Interviewer: Which surface of the target does this binder cover?

Designer: The target is a nucleoside 2-deoxyribosyltransferase from Planctomycetota. The binder, a nanobody, lies across a loop and the helix that follows it, and also reaches a neighboring helix. All the structures and binding outcomes we discuss are computed predictions, not measurements.

Interviewer: Both chains are numbered sequentially, with no antibody numbering scheme.

The target sequence is: MLHVYLAGAVRGTHGGWRDRIPRIDNVCFLHPGAAIPGPDPERRTELYGPADRLAVKRCDVLLAYCDRIEAGHGTAVEIGMAVALGKEVMIVCPSEETRYVWRFAVGCTPTVYSRLEDAIDVIRYAAGQVSGTARCAAT

The starting nanobody is: QVQLQESGGGLVQPGGSLRLSCAASGTDLSRNPTGWYRQAPGKERELVASITSRGRTYYAESVEGRFTISRDNVKNTLYLQMNSLKPEDTAMYYCRDFSRASWGQGTQVTVSS

A model of the two together, with the target as the first chain:
Amino acid sequence: MLHVYLAGAVRGTHGGWRDRIPRIDNVCFLHPGAAIPGPDPERRTELYGPADRLAVKRCDVLLAYCDRIEAGHGTAVEIGMAVALGKEVMIVCPSEETRYVWRFAVGCTPTVYSRLEDAIDVIRYAAGQVSGTARCAAT
Amino acid sequence: QVQLQESGGGLVQPGGSLRLSCAASGTDLSRNPTGWYRQAPGKERELVASITSRGRTYYAESVEGRFTISRDNVKNTLYLQMNSLKPEDTAMYYCRDFSRASWGQGTQVTVSS
């Protein structure tokens, strides 16, 4: 089972990007707060940091969708963590403006894509090369 | 300003070999994730092989063990070595720079007796 952590916007205008990600055999997608029950945003903010750090530590790949120009500090921290831990990091910057805004993260790992679909194509083949049957813990 | 030019296609017998090249200008292939796609008549374009900026490679199951993607950083050129070619490998082959979402013009590979 390939564990892929989905870093990027959760809410607002940019929050729907995860809906574009198909189900893929042998891939477990992890995302911020997936393992934390309940709807309380204020309480969940205090819980998201630790849970997200654990999810990043457990992933094989971090896929970051960097489509925001005015925020994304949590995503930037997660990218930095995954790079420091030696994870495979794939950054998607869908425009030249986002590539500029996210230039520090791009500098830490020059594996940058312009389209989410290209990163997903690569993940499908990476999933075909892993062994084992570990459960998707975030479900 | 990004230009990708594929070459090395042609007609080959089953079991034969070809080496495709993709020469790039206006982009640095040694620093970008890149890949080879192919499109057979009446089919969608599919990823065949990819290489990350750090050199990690991924392959479609149908070509694994037969095809090898590589890069020459001095020449800024991406390669696809294709061995043990089969008729189902017949397609137009394209290189793509994932950082710029750019395509080349393609090179035809035809495997037939």
């Amino acid at each position: 089972m390939l564990h892929v952590y989905l870093a990027g916007a959760v809410r607002g205008t940019h929050g729907g990007w995860r809906d574009r990600i198909p189900r893929i055999d042998n891939v477990c997608f992890l995302h911020p707060g997936a393992a934390i029950p309940g709807p309380d945003p204020e309480r969940r903010t205090e819980l998201y940091g630790p849970a997200d750090r654990l999810a990043v530590k457990r992933c094989d790949v971090l896929l970051a969708y960097c489509d925001r120009i005015e925020a994304g500090h949590g995503t930037a921290v997660e990218i930095g963590m995954a790079v420091a831990l030696g994870k495979e990091v794939m950054i998607v910057c869908p425009s030249e403006e986002t590539r500029y805004v996210w230039r520090f993260a791009v500098g830490c790992t020059p594996t940058v894509y312009s389209r989410l679909e290209d990163a997903i194509d690569v993940i499908r083949y990476a999933a075909g090369q892993v062994s084992g049957t570990a459960r998707c813990a975030a479900t | 300003q990004v230009q990708l030019q594929e070459s090395g296609g042609g007609l080959v017998q089953p079991g034969g070999s070809l080496r495709l090249s993709c020469a790039a200008s206006g982009t640095d292939l040694s620093r970008n994730p890149t890949g080879w796609y192919r499109q057979a008549p009446g089919k969608e374009r599919e990823l065949v092989a990819s290489i990350t900026s750090r050199g990690r490679t991924y392959y479609a199951e149908s070509v694994e063990g037969r095809f090898t993607i590589s890069r020459d950083n001095v020449k800024n050129t991406l390669y696809l070595q294709m061995n043990s070619l089969k008729p189902e490998d017949t397609a137009m082959y394209y290189c793509r720079d994932f950082s710029r979402a750019s395509w080349g013009q393609g090179t035809q590979v035809t495997v037939s007796s």

How do they fit together?

Designer: The binder's CDR1, CDR2 and CDR3 all meet the target loop running from P110 to R115. Along the target helix from D118 to Y125 and beyond, CDR2 and CDR3 are joined by framework residues Y37, L47 and A60. CDR3 also reaches the target's E96 and R99. This design is our initial parent sequence, and any mutant that improves on the parent replaces it.

Interviewer: What does S53F, in CDR2, do?

Designer: It gives a poorer predicted binder. In the parent, S53 rests against the target's P110 and hydrogen bonds to T111. The mutant has no reliable pose, but phenylalanine lacks the hydroxyl and may be too bulky so close to the loop.

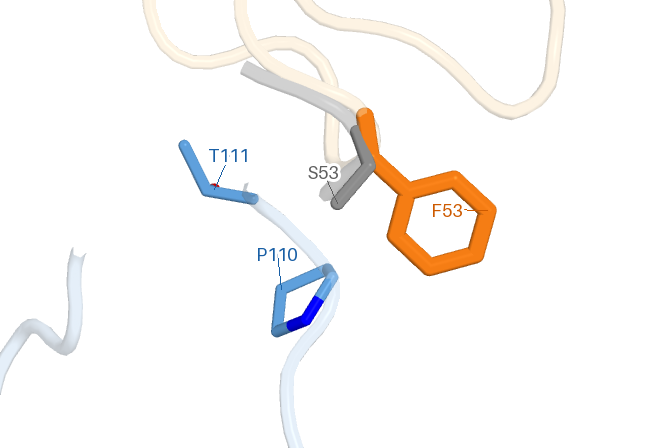
S53F beside target P110 and T111, with the old side chain in gray, the new one in orange and target residues in blue. Dashes in these pictures mark polar contacts in a single prediction; some don't hold up in repeat predictions, and the text doesn't count them.

Interviewer: And T52S+S99K, in CDR2 and CDR3?

Designer: That pair is computed to be unfavorable, and the binder's placement becomes uncertain. T52 only grazes the target's E88 and T111, while the binder's S99 makes a backbone hydrogen bond to target R99. A lysine near that arginine could be repelled, though I can't separate the two mutations.

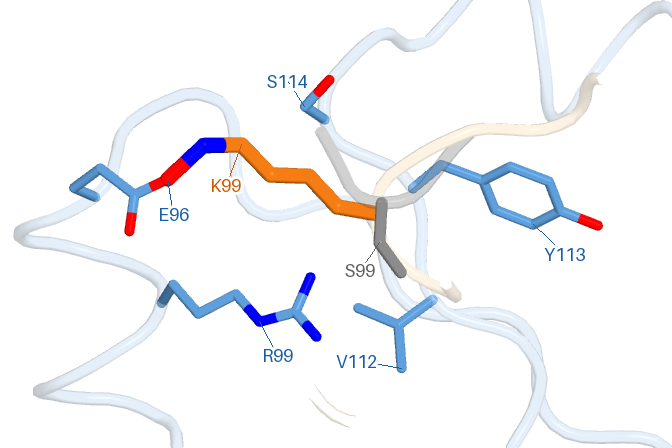
S99K with target E96, R99 and V112 to S114.

Interviewer: How does R96H fare in CDR3?

Designer: This mutant is a poorer predicted binder. The binder's R96 forms a salt bridge with target D118, despite lying near the positive R115. With no dependable pose, I can only infer that histidine, shorter and mostly neutral, cannot replace that bridge.

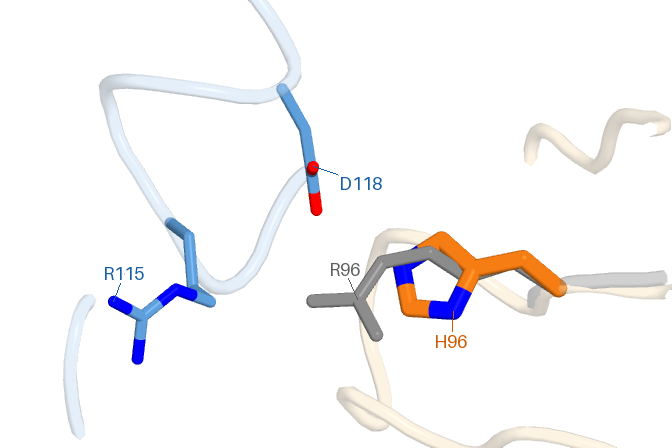
R96H laid onto the parent's pose, with target R115 and D118.

Interviewer: What about Y58N+R100F, in CDR2 and CDR3?

Designer: Together they are computed to be unfavorable, leaving no clear binding mode. Y58 lies against V122, Y125 and A126 on the target helix, and R100 forms a salt bridge with target E96. The mutant gives up both a broad ring and a charge, and either loss could matter.

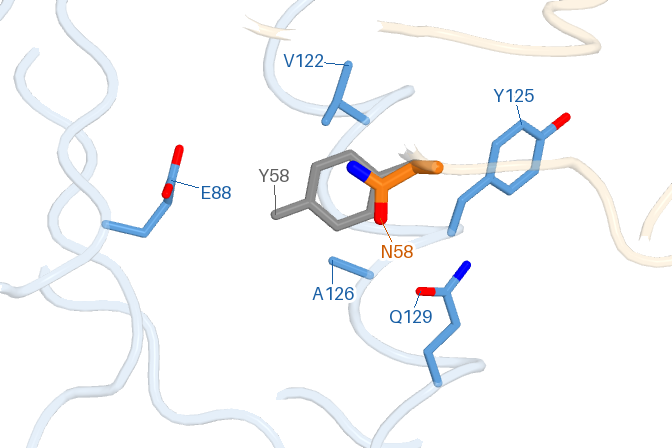
Y58N laid onto the parent's pose, with target E88, V122, Y125, A126 and Q129.

Interviewer: Suppose both CDR3 arginines change, in R96L+R100K?

Designer: The result is a poorer predicted binder, with an unsettled pose. Lysine could in principle still pair with target E96, whereas leucine cannot form a salt bridge with D118. That fits the R96H result, but the lysine may contribute too.

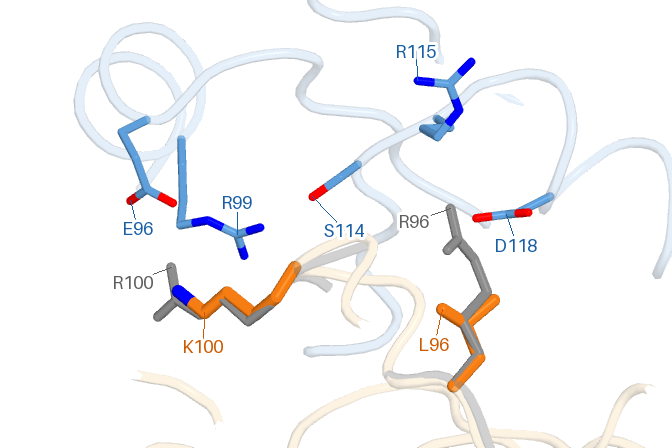
R96L+R100K laid onto the parent's pose, with target E96, R99, S114, R115 and D118.

Interviewer: Staying in CDR3, what happens with F98N?

Designer: It is computed to be unfavorable. F98 nestles against the target's Y113, D118 and V122, and its backbone hydrogen bonds to the backbone of S114. The mutant can't be placed with confidence. Asparagine is probably too small and polar to cover this largely hydrophobic patch.

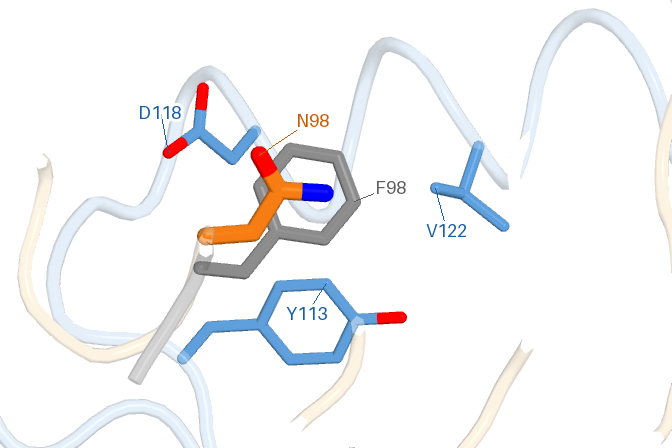
F98N laid onto the parent's pose, with target Y113, D118 and V122.

Interviewer: And S30R+F98M, pairing CDR1 with CDR3?

Designer: That is a better predicted binder, and it becomes the parent sequence. M98 keeps the phenylalanine's contacts with Y113, D118 and V122, along with the backbone bond to S114, so a flexible hydrophobic chain can apparently stand in for the ring. Binder position 30 makes no consistent contact as serine or arginine. The contacts don't explain the gain, and neither mutation can claim it alone.

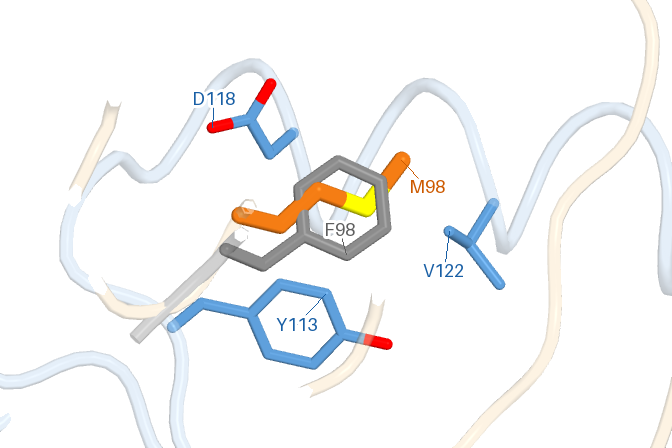
F98M with target Y113, D118 and V122.

Interviewer: From that parent, how does Y58L+Y59Q do in CDR2?

Designer: It is a much poorer predicted binder, with no trustworthy pose. Y59 merely brushes the target's Y125 and Q129, while Y58 sits firmly on the helix. I suspect the loss of the ring at 58, though this pair can't establish that.

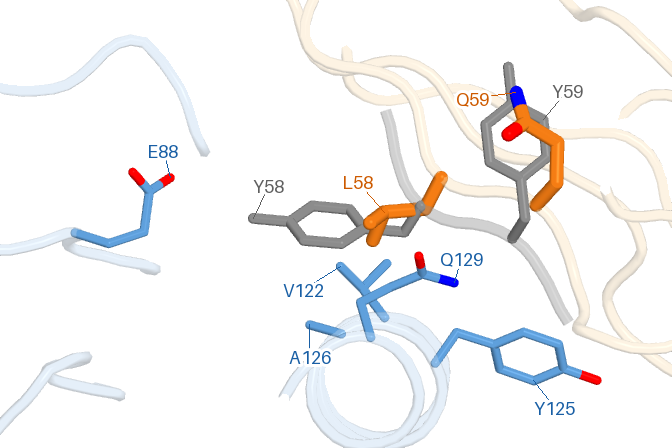
Y58L+Y59Q with target E88, V122, Y125, A126 and Q129.

Interviewer: Then what about Y58I alone?

Designer: The mutation is computed to be strongly unfavorable, and the pose is again uncertain. Here position 58 is isolated, and hydrophobicity alone seems insufficient. A branched side chain probably can't lie against V122, Y125 and A126 as a flat ring does.

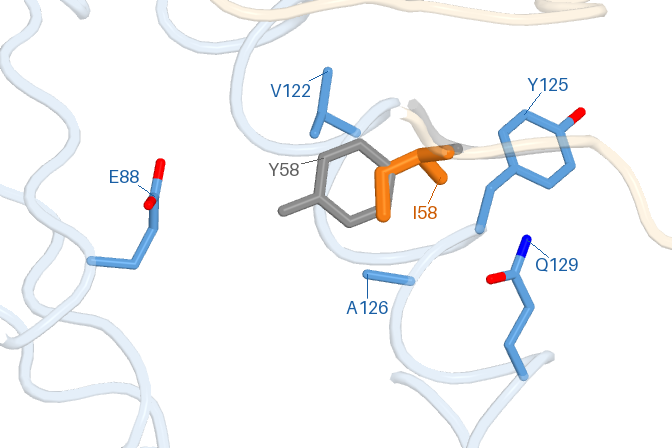
Y58I with target E88, V122, Y125, A126 and Q129.

Interviewer: What comes of Y59R+A101I, in CDR2 and CDR3?

Designer: A much poorer predicted binder. In the parent, A101 touches target R115 and makes a backbone hydrogen bond to S114, while Y59 is at the fringe of the interface. Isoleucine's branching next to the backbone might disturb that bond, or the arginine might unsettle CDR2. Without a credible pose, the cause stays open.

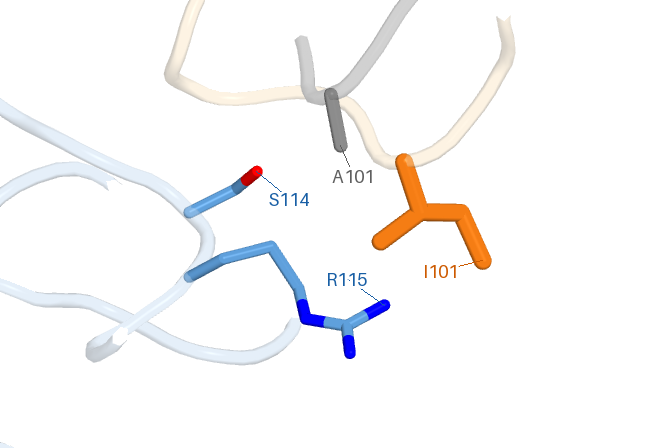
A101I laid onto the parent's pose, with target S114 and R115.

Interviewer: How about P33Q, in CDR1?

Designer: It is computed to be highly unfavorable, and no definite pose emerges. P33 fits against V112 and Y113 in the target loop. Proline offers a compact nonpolar surface and a rigid backbone, and glutamine plausibly sacrifices both.

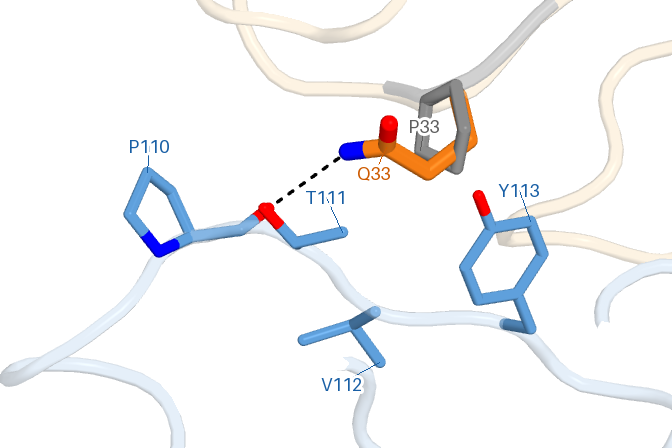
P33Q with target P110 to Y113.

Interviewer: Back in CDR3, what does S99T do?

Designer: The mutant is a poorer predicted binder. Like serine, threonine uses its backbone to hydrogen bond with the target's R99 and S114, and it also bonds to the backbone of V112. It adds packing against V112 but loses the side-chain hydrogen bond to R99. Elsewhere, the binder's Y37 loses its bond to D121, and L47 its contact with V122. The extra methyl may shift the binder a little.

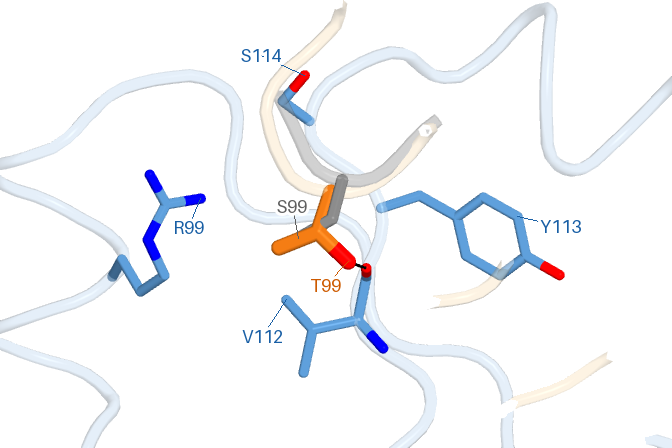
S99T with target R99 and V112 to S114.

Interviewer: And Y58H, in CDR2?

Designer: This one is computed to be favorable, so it is carried into the parent sequence. Histidine keeps the contacts with V122, Y125 and A126, supporting the idea that a flat aromatic ring suits this spot where asparagine, leucine and isoleucine may not.

Other contacts rearrange. The binder's Y37 now leans on D118, R54 reaches P110, and R96 hydrogen bonds to S114. Meanwhile Y37 loses its bond to D121, and L47 comes away from D121 and V122. The smaller ring may let the binder settle differently. Some of those losses also accompany S99T, so they don't decide the outcome by themselves.

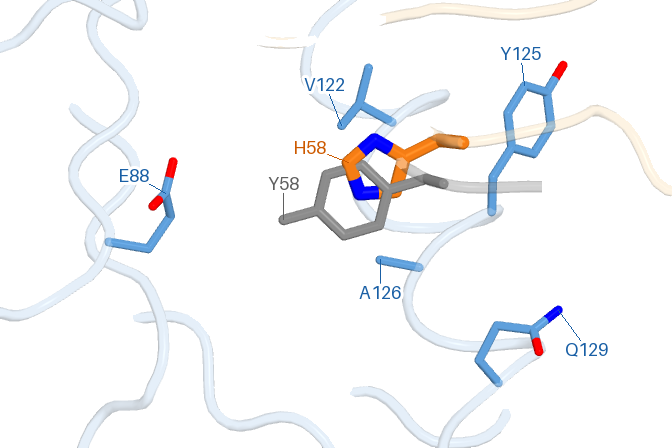
Y58H with target E88, V122, Y125, A126 and Q129.

Interviewer: What is the effect of A101Y, in CDR3?

Designer: It makes a better predicted binder and joins the parent sequence. In the preceding design, alanine hardly reaches target S114. Tyrosine extends across the target's P94, S95, E96, R99 and S114, and hydrogen bonds to the backbone of C93 and S95. The binder's W103 also gains contact with R115, while R100 loses its salt bridge with E96.

The new contacts seem to outweigh that loss. Tyrosine brings a long, flat surface with a hydroxyl at its tip, and the isoleucine in Y59R+A101I offers neither.

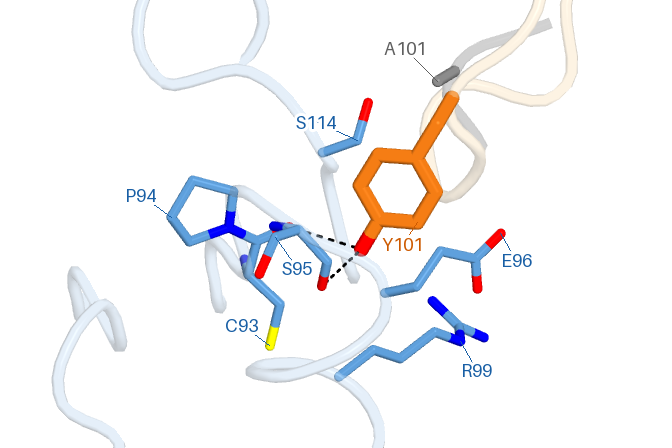
A101Y with target C93 to E96, R99 and S114.

Interviewer: And S99H, in the same loop?

Designer: That is computed to be unfavorable. Histidine retains the serine's contact with V112 and a side-chain hydrogen bond to target R99, but the backbone bond to R99 disappears. Lysine, threonine and histidine are all larger than serine, so space may be tight here, although the lysine comes with a second mutation.

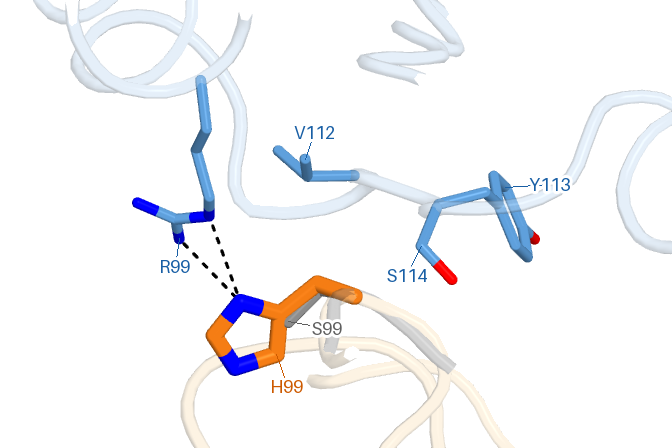
S99H with target R99 and V112 to S114.

Interviewer: Which design comes out best overall?

Designer: The one carrying S30R+Y58H+F98M+A101Y. It is a far better predicted binder than the starting nanobody, and its interface is modelled with confidence.

Its sequence is: QVQLQESGGGLVQPGGSLRLSCAASGTDLRRNPTGWYRQAPGKERELVASITSRGRTHYAESVEGRFTISRDNVKNTLYLQMNSLKPEDTAMYYCRDMSRYSWGQGTQVTVSS

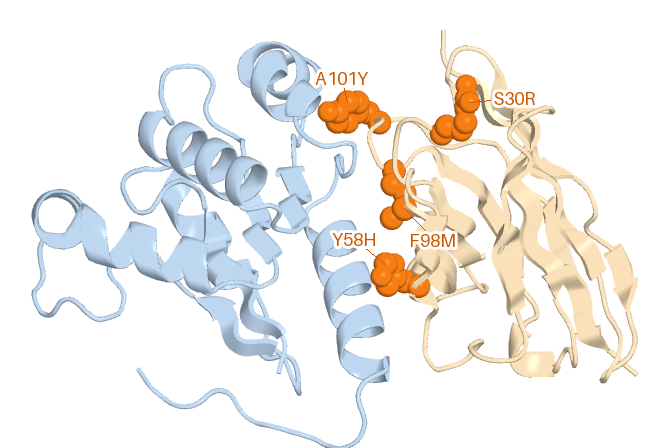
The final complex, with the target in pale blue, the binder in pale orange and the side chains that differ from the start as orange spheres.

Interviewer: So what does this target want from a binder?

Designer: Along the helix, the predictions favor a flat ring at binder position 58 against V122, Y125 and A126, with histidine ahead of tyrosine. They favor arginine at 96 to pair with D118, and a sizeable hydrophobic side chain at 98 against Y113. Framework residues Y37, L47 and A60 also contact that helix, though no mutant tests them.

Beside the target loop, they favor compact residues: proline at 33 and serine at 53 and 99. At 101 they favor tyrosine, which reaches the target backbone at C93 and S95.

They argue against a branched aliphatic residue at 58, losing the charge at 96, a small polar residue at 98, and larger side chains at 33, 53 or 99.